Target, a DUF6985 domain-containing protein from Treponema: MAADFRKTDRRWETKIVLEDWSSFFGNPVEVNVILDKKVETVQDKHLHTFEYLKNNQKQILKSILEKIFSEYKNLQEQYGYDKYDKPEYMPDIDSTEELKDLIDLLRVYILNVEKNNLCYIGFEFACKWDDEHGLGFMTHETKIVEMGDTDSAFCSWIAEEDCKNEG

Starting design, an 85-residue minibinder: MSENGVELMDEEDAEEAFRVVVKMLAKAKNLEEVKDTAEKFKPRVAEEQRGKYKNRLLEELRKLIAGKDEKIREEYLKAVEEVFG

The site on the target surrounds the helical residues W157 and I158, with F154 and C155 nearby. Charged groups border this nonpolar patch: K37 and K38 in a loop, and the acidic E146, D149, D151, E160 and E161. All structures and effects on binding described here come from computational prediction, and none has been measured in the laboratory.

In the starting design, the binder's first helix runs across the site, with A17, V20, V21 and M24 against target W157. Binder D10, D13 and E16 pair with the target lysines, while R19, K23 and K27 pair with target D151, D149 and E146, respectively. The binder's second helix contributes K40 and R44. Each step modifies the current lead, initially this design, and is compared with it.

## Step 1: positions 13 and 16

Substituting D to E at position 13 and E to D at position 16 is predicted to weaken binding greatly. Both residues lie in the first helix and keep their charge, but their reach changes. The longer E13 retains the salt bridge to target K38 and merely touches K37. The shorter D16 also gives up its bridge to K37, resting against target F154 and C155. Charge placement may matter here, although the paired changes cannot be weighed separately.

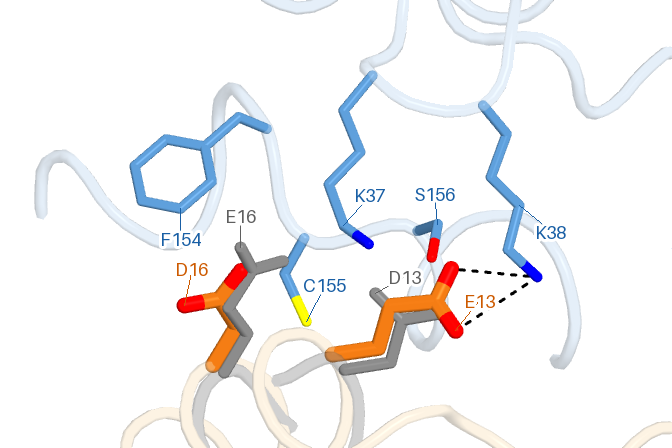
D to E at position 13 and E to D at position 16 near target K37, K38, F154 and C155, with old side chains gray, new ones orange and target residues blue. Dashes in these pictures mark polar contacts in a single prediction; the discussion ignores those that don't recur across predictions.

## Step 2: position 13

On its own, D to E at position 13 is disfavored by the calculation. Aspartate bridges target K37 and K38, whereas glutamate pairs only with K38. Binder D10 and E16 also lose their salt bridges, and binder E7 comes close to the like-charged target E160. The extra methylene appears to upset the surrounding charge network.

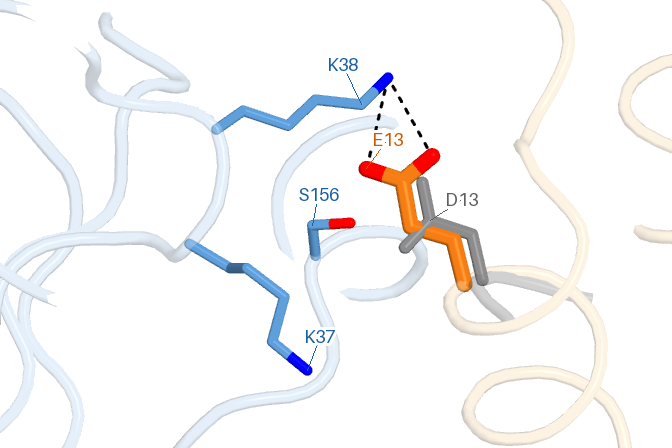
D to E at position 13, beside target K37 and K38.

## Step 3: position 20

With V to I at position 20, the design is predicted to bind much worse. This first-helix valine nestles among target D151, C155, W157 and I158. Isoleucine loses the D151 contact, and binder D10 and E12 disengage from the target lysines. The space probably fits valine closely enough that an added carbon disturbs how the helix sits.

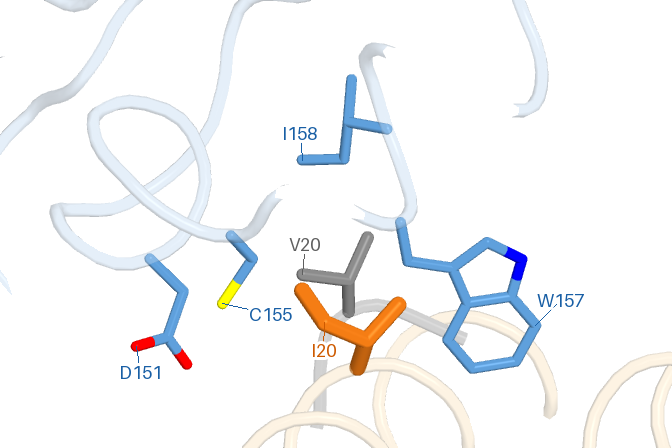
V to I at position 20, with target D151, C155, W157 and I158.

## Step 4: positions 16 and 24

The calculation strongly disfavors E to L at position 16 combined with M to F at position 24. L16 trades the salt bridge to target K37 for contact with D151, F154 and C155. Farther along the helix, F24 keeps target W157 but loses E146. The binder shifts, and its M9, D10 and E12 lose contacts. Either substitution could be responsible.

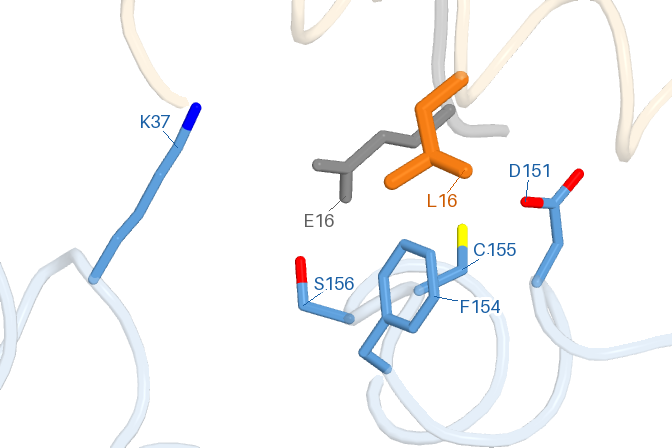
E to L at position 16, near target K37, D151, F154 and C155.

## Step 5: position 16

E to G at position 16 is predicted to weaken binding sharply. The model can no longer place the binder reliably. Glycine has no side chain to pair with target K37 or cover F154, and it tends to destabilize helices, so lost contact and a looser helix are both plausible causes.

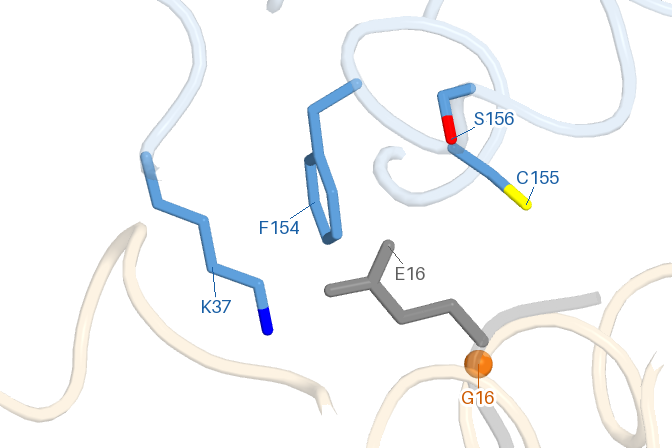
E to G at position 16, near target K37, F154 and C155.

## Step 6: positions 24 and 44

A variant carrying M to N at position 24 and R to N at position 44 is predicted to bind far worse. Its placement on the target is uncertain. In the current lead, both residues touch target W157, and R44, on the second helix, forms salt bridges with E160 and E161. Short, neutral asparagines probably supply neither the nonpolar surface nor the charge pairing.

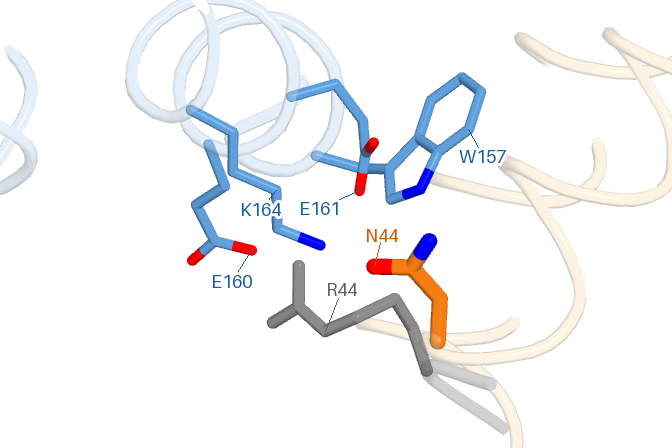
R to N at position 44, with the variant overlaid on the earlier design's pose, near target W157, E160, E161 and K164.

## Step 7: position 41

F to Y at position 41 is heavily disfavored by the calculation. The second-helix phenylalanine only grazes target W157, and tyrosine makes fuller contact. Binder K23 and K40 gain salt bridges, but M9, D10 and E12 lose contacts at one end of the interface. The added hydroxyl may alter how the binder settles, though the contacts do not clearly account for so large a penalty.

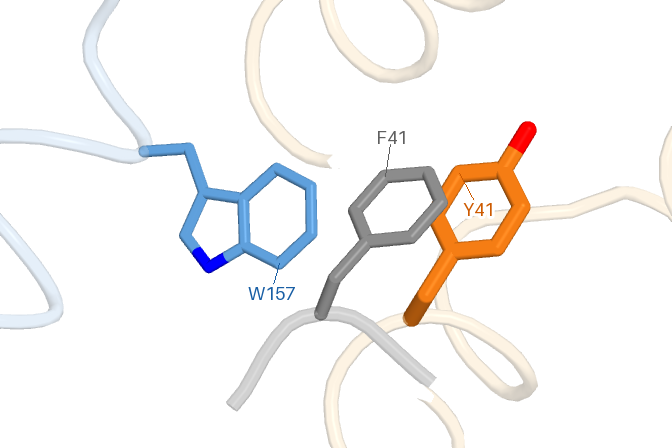
F to Y at position 41, beside target W157.

## Step 8: position 16

For E to Y at position 16, the prediction is much weaker binding. No dependable arrangement of the complex emerges. Tyrosine removes the charge that pairs with target K37, and its large ring may be hard to accommodate beside F154 and C155.

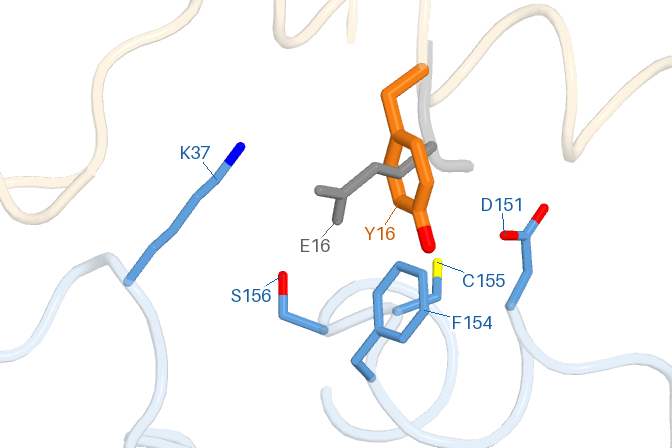
E to Y at position 16, with target K37, D151, F154 and C155.

## Step 9: positions 9 and 27

Together, M to L at position 9 and K to R at position 27 are predicted to strengthen binding. Both are carried forward into the new lead. L9, in the loop before the first helix, lies against target W157 as methionine does. R27, within that helix, preserves the salt bridge to target E146 and the hydrogen bond to the M147 backbone. Leucine is less flexible and arginine offers more hydrogen-bond donors, but the unchanged contacts neither explain the gain nor show which substitution provides it.

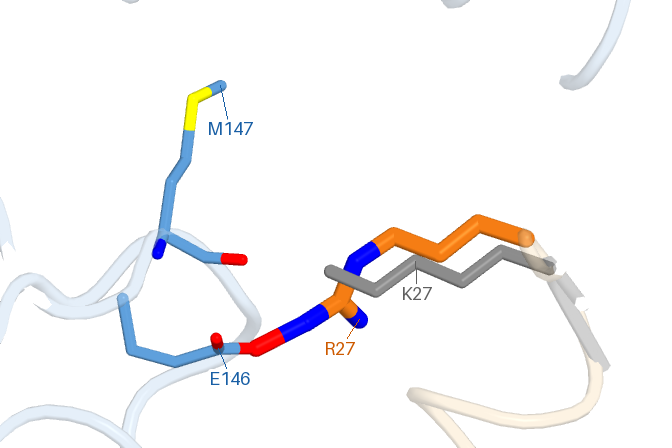
K to R at position 27, with target E146 and M147.

## Step 10: position 83

V to I at position 83 leaves predicted binding essentially unchanged. Neither side chain makes lasting contact with the target from this spot in the fourth helix, which fits the neutral result. Binder R19 loses some close contact with target D151, without evident cost. The current lead keeps valine.

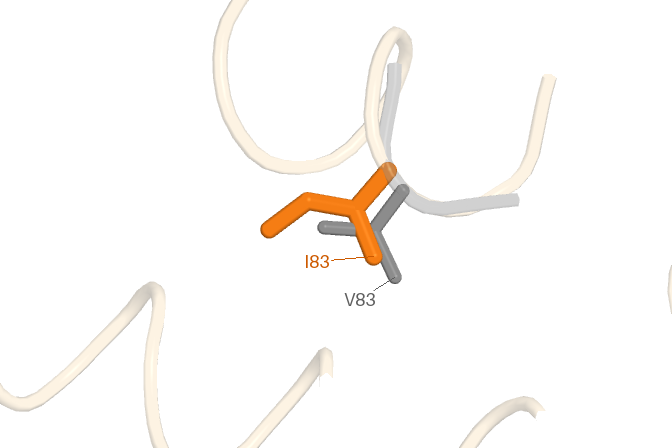
V to I at position 83, with no target residue near enough to be drawn.

## Step 11: position 10

The design with D to Q at position 10 is predicted to bind much worse. In the current lead, this loop aspartate forms a salt bridge with target K38. Glutamine is longer and uncharged, and the variant has no well-defined position on the target. An acid here likely helps secure the binder beside the lysines.

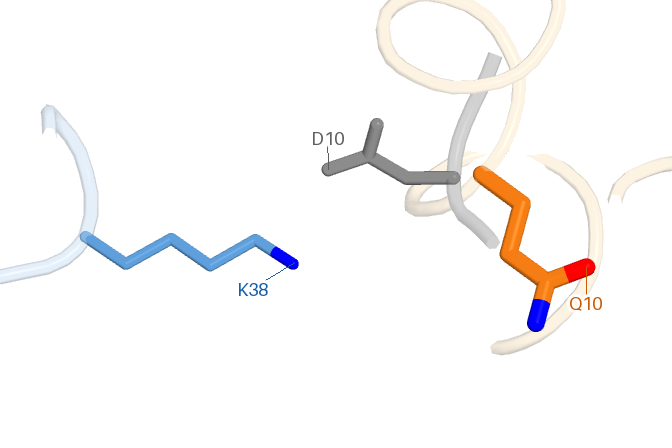
D to Q at position 10, beside target K38.

## Step 12: positions 27 and 44

Pairing R to K at position 27 with R to Q at position 44 is strongly disfavored by the calculation. The resulting model is too uncertain to show contacts. Lysine at 27 reaches the same target partners as arginine in the starting design, while glutamine at 44 cannot form salt bridges with target E160 and E161. Position 44 is therefore the likelier cause, though it is not isolated here.

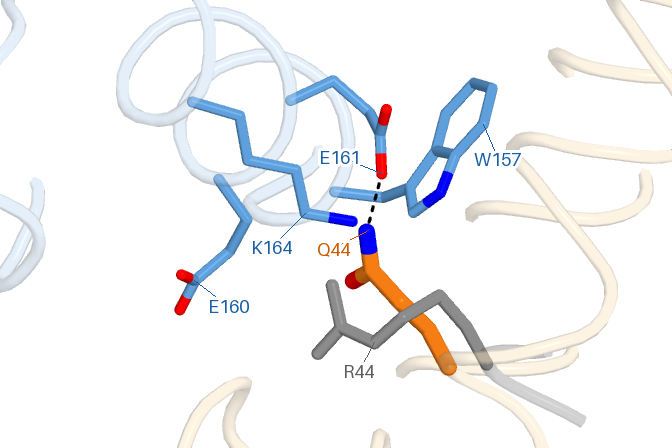
R to Q at position 44, near target W157, E160, E161 and K164.

## Step 13: positions 19 and 37

Predicted binding weakens greatly with R to A at position 19 and T to Q at position 37. The binder's location becomes unclear. Alanine removes the first helix's R19 salt bridge to target D151, while glutamine enlarges a second-helix residue that only brushes target W157. Lost charge pairing, crowding or both could contribute.

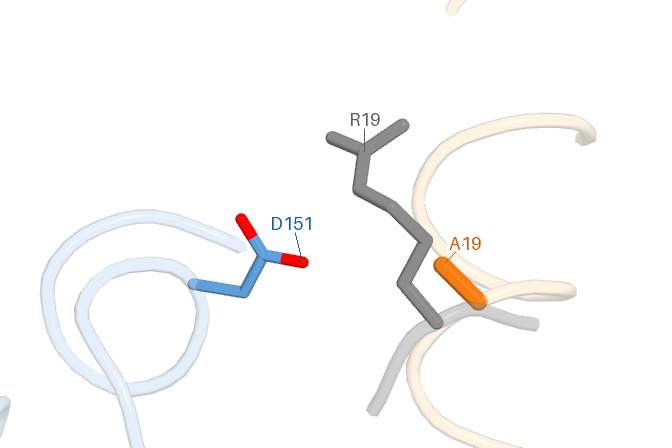
R to A at position 19, beside target D151.

## Step 14: position 44

R to N at position 44, now alone, is predicted to bind far worse than the current lead. Asparagine still touches target W157 and gains a hydrogen bond to it, but the salt bridges to E160 and E161 disappear. Arginine's length and charge seem to be worth much more than this new bond, despite its proximity to the positive target K164.

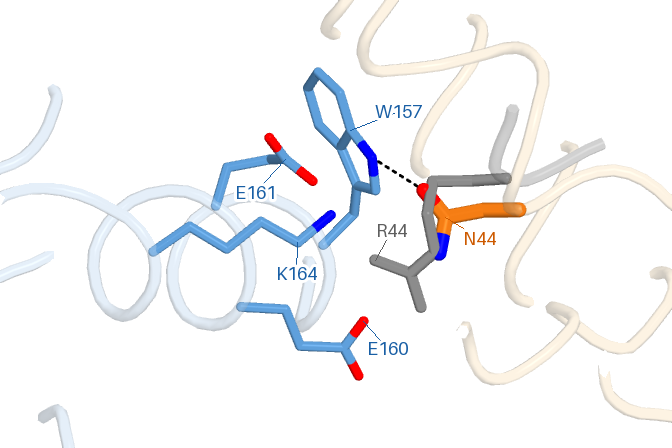
R to N at position 44, with target W157, E160, E161 and K164.

## Step 15: position 41

The calculation disfavors F to L at position 41 by a wide margin. It yields no trustworthy placement for the binder. The slight contact between F41 and target W157 hardly explains this. Since tyrosine also fares poorly, phenylalanine may be supporting the binder's own structure just behind the interface.

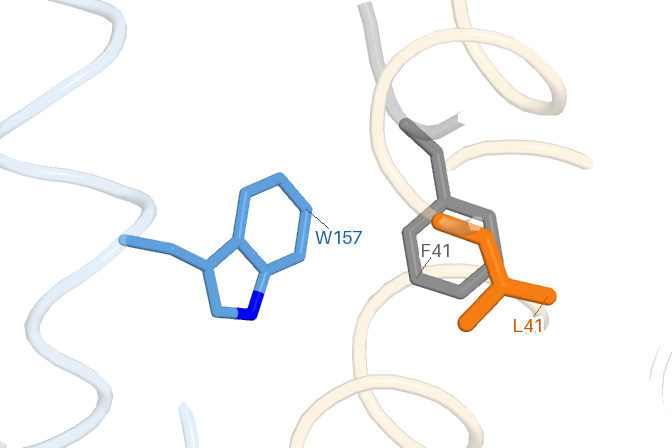
F to L at position 41, beside target W157.

## Step 16: position 16

E to I at position 16 is predicted to strengthen binding, and it joins the current lead. Isoleucine gives up the salt bridge to target K37 but extends contact from F154 to D151 and C155. Binder D10 switches from target K38 to K37, and binder K40 gains a backbone hydrogen bond with W157.

A compact nonpolar side chain may suit this patch better than glycine or bulky tyrosine does. Leucine reaches the same target residues in step 4, but comes with a substitution at position 24 and on an earlier lead, so its own effect is unknown.

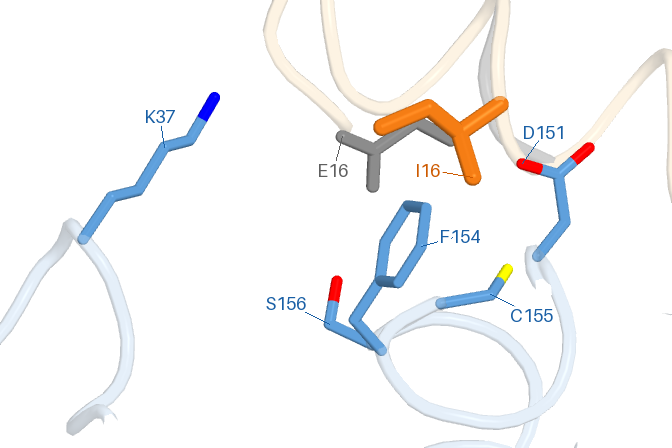
E to I at position 16, with target K37, D151, F154 and C155.

## Step 17: positions 21 and 44

Combining V to L at position 21 with R to Q at position 44 is predicted to weaken binding greatly. L21, in the first helix, stays against target W157. Q44 also touches that ring, but replaces the salt bridge to target E160 with a hydrogen bond to E161. The lost charge fits the other results at position 44, although the larger leucine may contribute too.

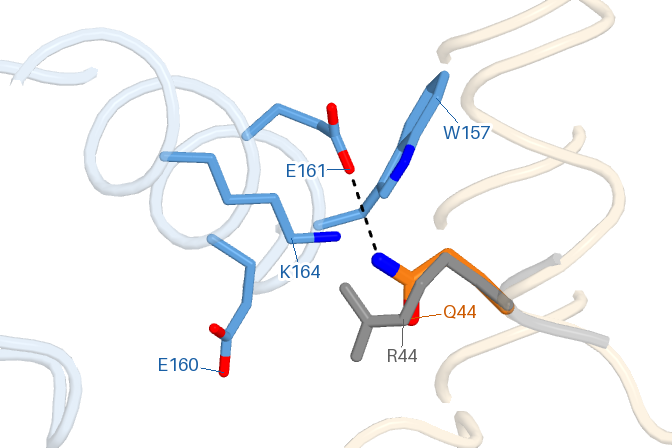
R to Q at position 44, with target W157, E160, E161 and K164.

## Final design and the preferences of the site

The best design overall is the lead from step 16: MSENGVELLDEEDAEIAFRVVVKMLARAKNLEEVKDTAEKFKPRVAEEQRGKYKNRLLEELRKLIAGKDEKIREEYLKAVEEVFG

It carries M to L at position 9, E to I at position 16 and K to R at position 27. It is predicted to bind far better than the starting design, and its interface is modelled with confidence.

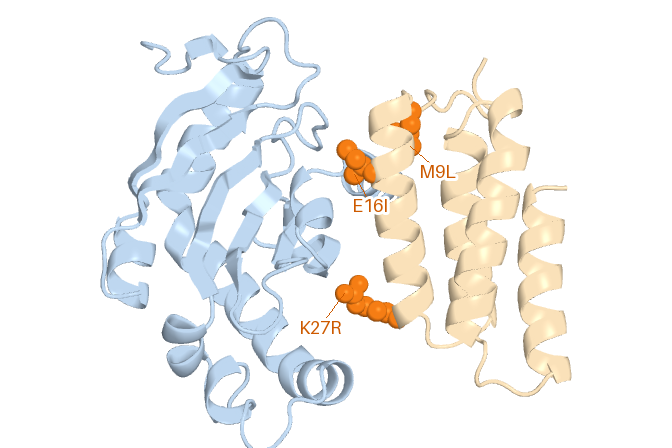
The whole final complex, with the target pale blue, the binder pale orange and side chains that differ from the start shown as orange spheres.

The predictions favor a closely fitted nonpolar surface around target W157, supplied by binder L9, A17, V20, V21 and M24. Valine is preferred to isoleucine at position 20, while isoleucine at 16 covers target F154 and C155. Phenylalanine at 41 is favored over both tyrosine and leucine despite little direct contact.

Around this core, the predictions favor complementary charges with suitable reach. Binder D10, E12 and D13 face the target's K37 and K38 loop, with aspartate preferred to glutamate at 13. Arginine at 44 lies against target W157 and pairs with E160, and every variant replacing it is strongly disfavored. Binder R19 pairs with target D151, though its removal is tested only alongside another substitution. Support for R27 is less direct, since it arrives with L9 and is not among the final model's main contacts.

The calculations argue against neutral amides at positions 10 and 44, glycine or tyrosine at 16, and extra length at 13 or 20. At this site, even a conservative substitution can carry a large predicted cost.